Client: The target is a Cu-Zn superoxide dismutase from Bacteroidota, with this sequence: MAMAQHAEARFAGTTADTTVDGSAIFDVTNGKVTMKLDITVPKRAGKTVAVHFHQHGDCGNKGEMAHGHWNPTNKDHGKWGSSSFHSGDIGNIALDKDGKGTFSVETDLWTLGGDTTTNILGKSIIVHSGVDDYKTQPTGNSGSRIGCAVINKQ

My starting design is a 65-residue minibinder: GREARLEREFRRALARNLDRMERGELAFDNLFSRFYRSRGAPAAEQERLFDRLEDAYLELVRRRQ

This is the structural model for those sequences.
Amino acid sequence: MAMAQHAEARFAGTTADTTVDGSAIFDVTNGKVTMKLDITVPKRAGKTVAVHFHQHGDCGNKGEMAHGHWNPTNKDHGKWGSSSFHSGDIGNIALDKDGKGTFSVETDLWTLGGDTTTNILGKSIIVHSGVDDYKTQPTGNSGSRIGCAVINKQ
Amino acid sequence: GREARLEREFRRALARNLDRMERGELAFDNLFSRFYRSRGAPAAEQERLFDRLEDAYLELVRRRQ
Repeated sequence: MAMAQHAEARFAGTTADTTVDGSAIFDVTNGKVTMKLDITVPKRAGKTVAVHFHQHGDCGNKGEMAHGHWNPTNKDHGKWGSSSFHSGDIGNIALDKDGKGTFSVETDLWTLGGDTTTNILGKSIIVHSGVDDYKTQPTGNSGSRIGCAVINKQ
Repeated sequence: GREARLEREFRRALARNLDRMERGELAFDNLFSRFYRSRGAPAAEQERLFDRLEDAYLELVRRRQ
């Protein structure tokens, strides 16, 4: 019922031998949601990793319990902002030589609470080991789920 | 029909690849997409089936402990 003004997702690796640290911070600004994503993935330094929102806020079994992409509008996977993409299709994040990557976006596709078609609370964010090709259904052929975070109101 | 046959075939592919998947050498996401794309499955079919077949995979993992 009540809408939140702030939410956070804190990353952890999906296995003991894989480090994924960082967070996604969400704020409501002018009726839209802004996300600031910061991740560190030392094993993928200098590479690119894909990031997507997934349906369930459950990081168990190496992130597999999160199930598929969050897709409330029943669209095909694609590049963010294209003619068809899942509402959480963040896409590719380049990592610097220290394995750090950042991304920011503001959108009216998300809410912090409310209607299920926009409410991102309780969804997960998955960092994949590979690159999103923006075409292969339903996941962009992005590889293993190496990091996971659940979006919680704060 | 065709969908049911492909699902049975995919479940066999899961069983054959389970060791590799548990070792992190093959992602469920990639196996699913490769399997259905190679058999001409439309994107809408793939979106509809993904969660159900991932549940089947997770059940196989659970049964192995």

Which part of the target are we concerned with?

Consultant: A surface made mostly of loops, including parts of the stretch from N61 to H77, along with H86 and much of T136 to R145. The starting binder has no reliably modelled position on the target. All the structures here come from a model, and the effects on binding are computed from them, not measured.

Client: What happens with E47T, in the binder's third helix?

Consultant: A long acidic side chain, with no assignable partner, becomes short and neutral. The mutant ranks about level with the start, which remains our reference, the best design so far. Its placement on the target is still uncertain.

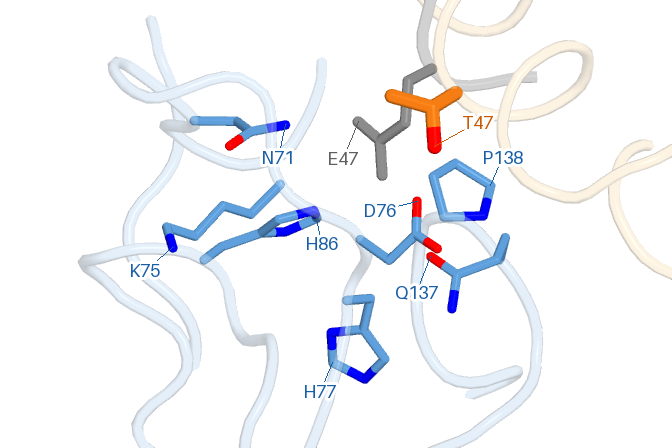
E47T, with the old side chain in gray, the new one in orange and target residues, including N71, H86 and Q137, in blue. Here and below, any dashes link polar atoms that lie close in one sampled model; the discussion ignores those that don't recur across predictions.

Client: And R23I, in the first helix?

Consultant: This trades a flexible positive residue, whose contacts are unknown, for a branched hydrocarbon. The calculation disfavors it. No dependable interface appears, so contacts cannot explain the drop.

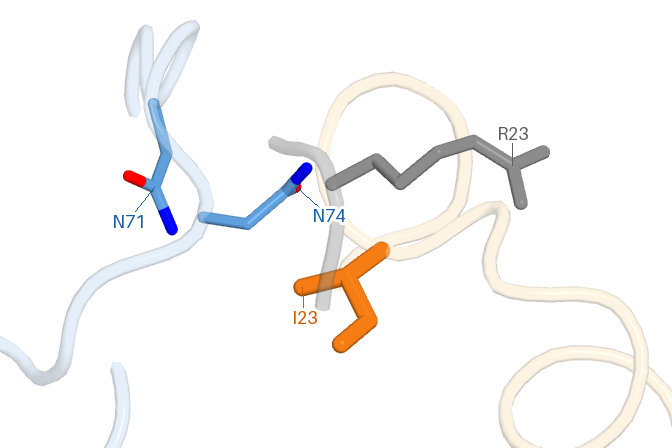
R23I near target N71 and N74, with the old binder laid onto the new pose.

Client: What about reversing a charge in the second helix, with D29K?

Consultant: Binder D29 has no established partner, and lysine replaces its short carboxylate with a long side chain ending in an amine. The mutant ranks lower and remains unplaced. Negative charge may be useful here, though length changes too.

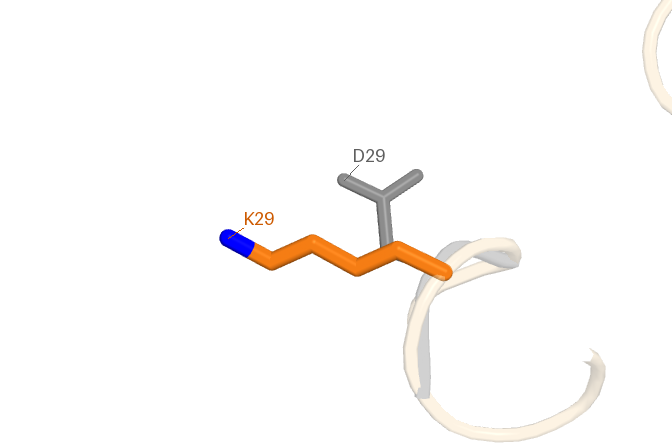
D29K, with the old binder overlaid on the new pose and no target residue close enough to draw.

Client: How does N30Y do, one position along?

Consultant: A small amide, again without known contacts, gives way to a large aromatic ring. It is disfavored. The ring may be too bulky, but the modelled complex is too uncertain to show that.

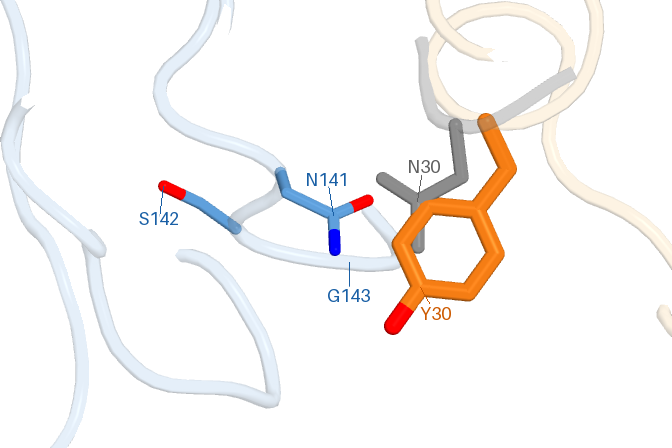
N30Y beside target N141, S142 and G143.

Client: Suppose the third helix gains an acid, through A43E.

Consultant: What the alanine's methyl group touches is unresolved, and glutamate adds both size and charge. This mutant ranks lower. Without a trustworthy pose, I cannot say which property is responsible.

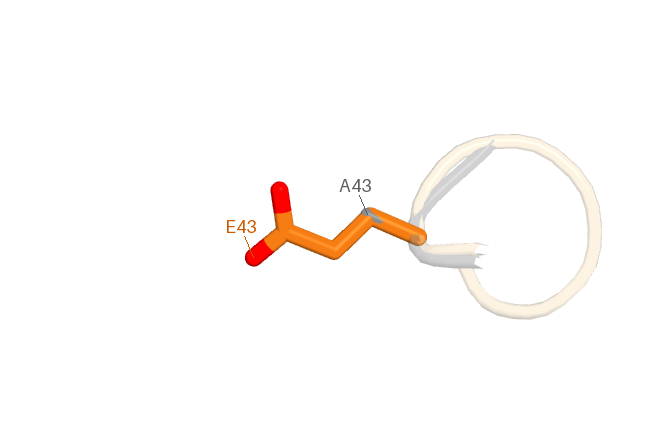
A43E, with the old binder superimposed on the new pose and no target residue within drawing range.

Client: And S33Q, back in the second helix?

Consultant: Serine's partners are undefined. Glutamine stays polar but carries its hydrogen-bonding groups farther from the backbone. The calculation disfavors it, and the binder still has no settled position. Perhaps a short reach suits this spot.

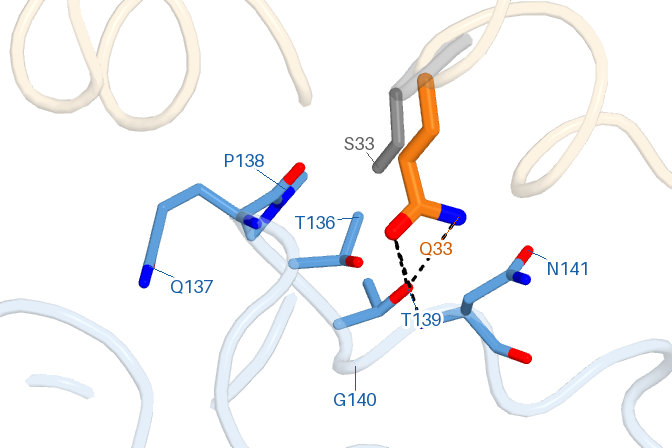
S33Q with the target stretch from T136 to N141.

Client: What does D29N do?

Consultant: It keeps nearly the shape of the aspartate, whose contacts remain unknown, and removes the charge. It ranks lower, with no clear interface. Since both lysine and the closely matched asparagine lose ground, the likely preference at binder position 29 is for the negative charge itself.

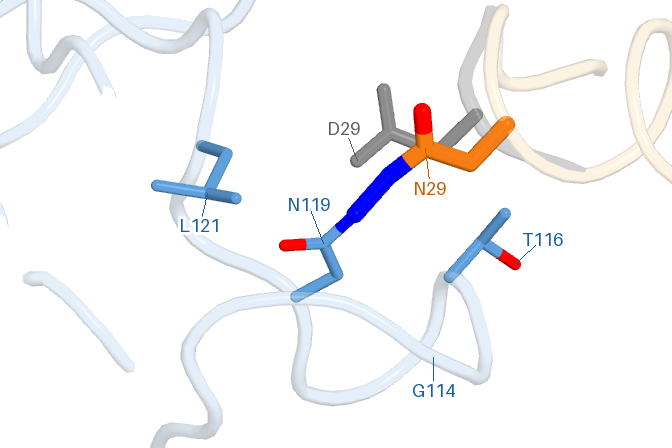
D29N near target G114, T116, N119 and L121, with the old binder laid onto the new pose.

Client: How about L58Y, late in the third helix?

Consultant: An aliphatic side chain with no identifiable partner becomes a flat ring bearing a hydroxyl. The substitution is disfavored. There are no credible contacts to account for that.

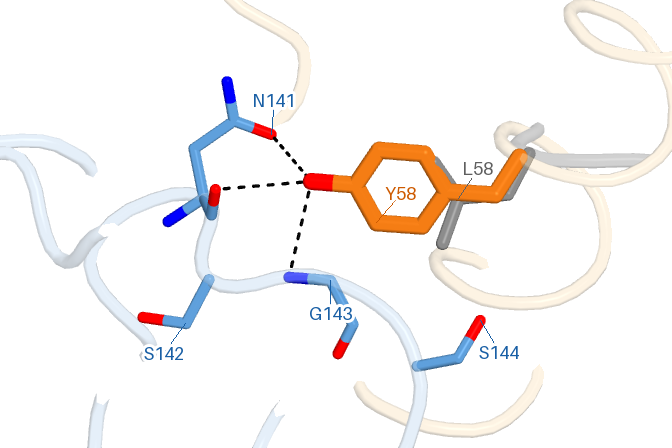
L58Y near target N141, S142, G143 and S144, with the old binder overlaid on the new pose.

Client: And F50R, in the middle of that helix?

Consultant: Here a hydrophobic ring, its target neighbors undetermined, is exchanged for a flexible cation. The mutant ranks lower. Its docking stays ambiguous, so any lost packing could lie within the binder or against the target.

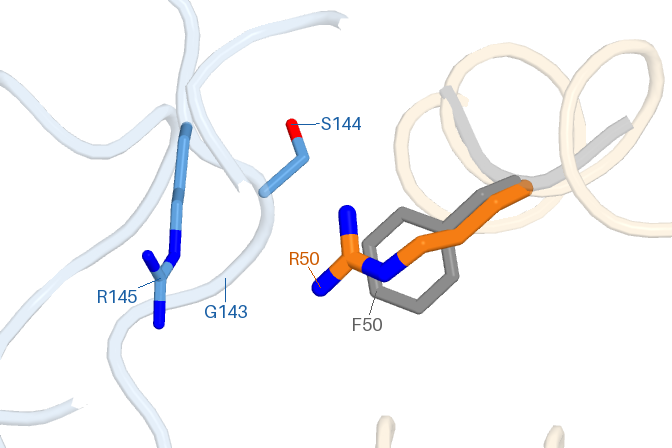
F50R near target G143, S144 and R145, with the old binder superimposed on the new pose.

Client: What about L58Q?

Consultant: That same leucine, still without assigned contacts, becomes a polar residue of similar size. The calculation disfavors it, and no firm pose emerges. Taken with tyrosine, this suggests that binder position 58 prefers an aliphatic side chain.

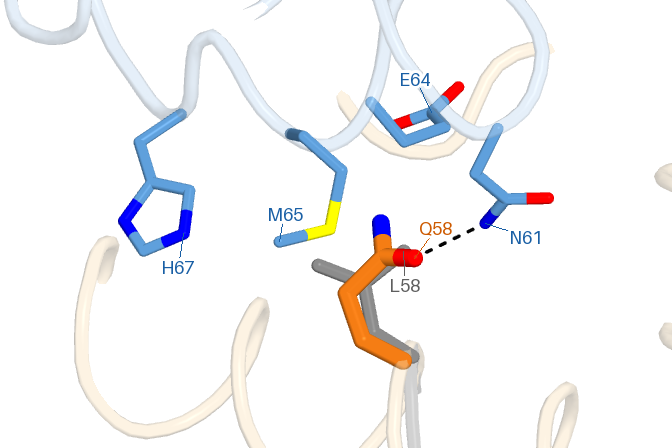
L58Q with target N61, E64, M65 and H67.

Client: What if E22G removes a side chain from the first helix?

Consultant: The glutamate has no known partner, and glycine leaves a more flexible backbone. The ranking is essentially unchanged and the placement still doubtful, so this side chain probably contributes little. The starting sequence remains the reference.

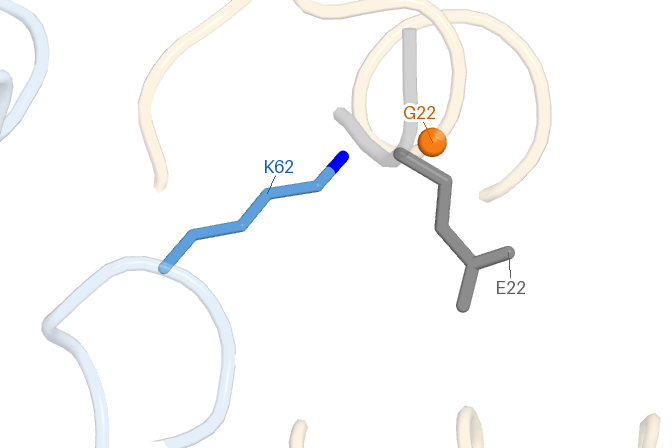
E22G beside target K62.

Client: How does N30D fare?

Consultant: It gives that second-helix asparagine, whose contacts are unresolved, a negative charge with almost no change in shape. The mutant ranks higher and becomes the reference. The binder now has a well-defined predicted pose, with its D30 hydrogen-bonded to the backbone of target G143. A carboxylate is a good acceptor for a backbone NH, so a compact acid may anchor this loop better than either the neutral amide or the bulky tyrosine.

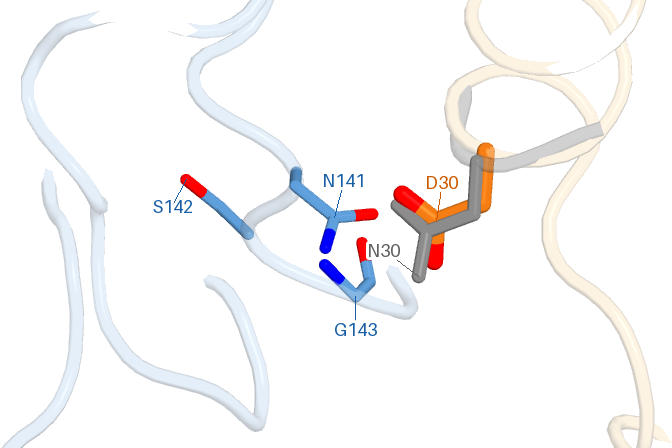
N30D beside target N141, S142 and G143.

Client: With N30D carried forward, what does D51M do?

Consultant: Binder D51, in the third helix, rests against target H67 and hydrogen-bonds to the backbone of target G68. Replacing it with methionine is disfavored, and the pose becomes uncertain again. A thioether is a poor stand-in for a carboxylate as an acceptor, so the substitution probably removes another backbone anchor. D51 stays.

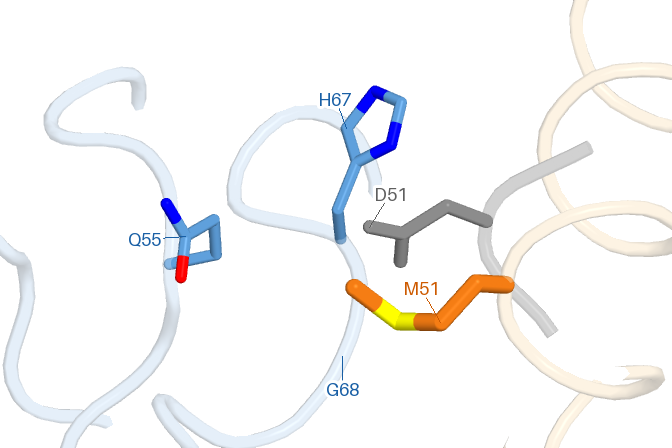
D51M with target Q55, H67 and G68.

Client: And Q46M, earlier in that helix?

Consultant: Binder Q46 lies against target Q137, and methionine offers similar length without the polar amide. This mutant ranks far higher and is the new reference. M46 still touches Q137, while elsewhere binder R37 gains contact with target T136, and binder E54 with target E64. Methionine may fit against the methylene groups of Q137 at a lower cost in shedding water, letting the binder settle more closely. That is an inference, since the contacts alone do not explain so large a gain.

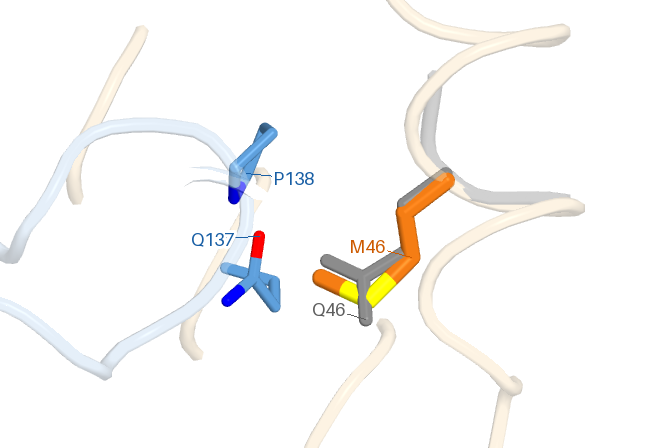
Q46M beside target Q137 and P138.

Client: Keeping both substitutions, what about E54V?

Consultant: Binder E54, also in the third helix, touches target E64 and H67 and forms a salt bridge with target R145. Valine is small, branched and uncharged. The calculation favors it, so it joins the reference. V54 retains only the H67 contact. Binder R37 gains a hydrogen bond to target T136, and binder L58 loses its contact with target E64. Plausibly, removing an acid from beside the acidic E64 is worth more than the salt bridge.

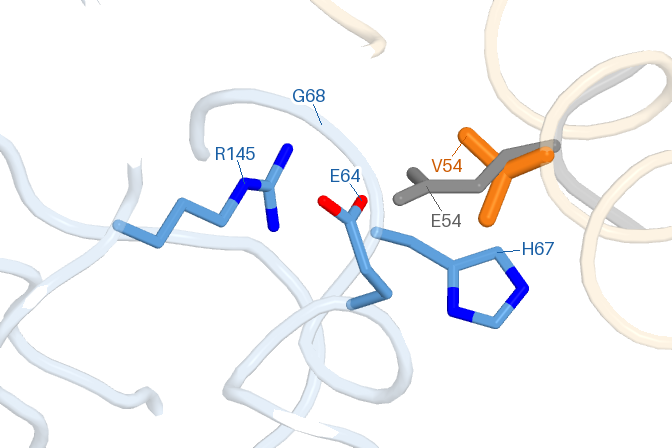
E54V with target E64, H67, G68 and R145.

Client: And A13L on top of those?

Consultant: Binder A13 sits in the first helix and makes no consistent contact with the target. With the larger leucine, the mutant ranks lower. L13 finds no steady partner either, yet binder A27 loses its packing against target G143, and binder D30 its packing against target N141. The extra bulk may shift the helices and disturb the interface from a distance.

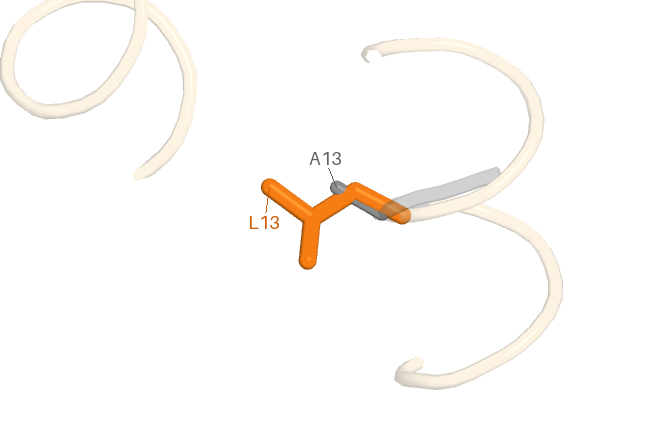
A13L, with no target residue near enough to be drawn.

Client: Which design is best overall?

Consultant: The one carrying N30D, Q46M and E54V, which ranks far higher than the start and has a confidently predicted interface: GREARLEREFRRALARNLDRMERGELAFDDLFSRFYRSRGAPAAEMERLFDRLVDAYLELVRRRQ

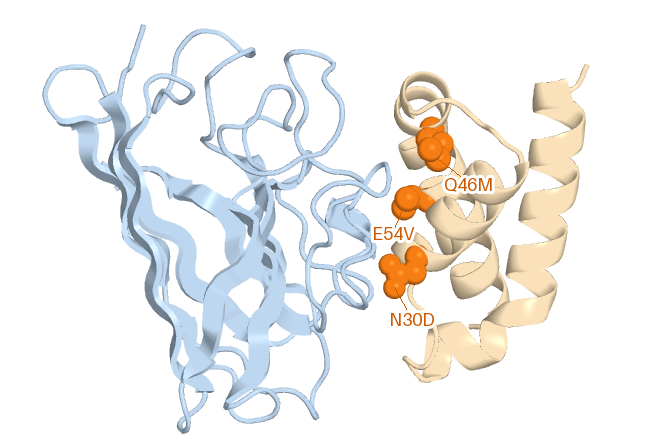
The whole final complex, with the target in pale blue, the binder in pale orange and the side chains from N30D, Q46M and E54V as orange spheres.

Client: So what does this target want from a binder?

Consultant: The predictions favor an interface carried mainly by the second and third helices, with short polar side chains gripping the backbone of the target's loops. Binder D30 bonds to target G143, D51 to target G68, and S33 to target Q137. Binder D29 pairs with target R145, which may explain why it needs its charge despite lying near target E64. Further hydrogen bonds join binder R37 to target T136, D55 to target H67, and E47 to target N71 and H86, although replacing E47 makes little difference in the starting design.

Among these, the predictions favor nonpolar packing along the third helix: binder A43 and M46 against target Q137, the F50 ring against target G68, P138 and T139, V54 against target H67, and L58 against target N61 and M65.

On the binder, they argue against losing the acids at 29 and 51, adding bulk at 13, 30 or 33, placing glutamate at 43 or 54, and giving 46, 50 or 58 a polar group. Several of those warnings come from mutants with uncertain poses, so their structural explanations remain tentative.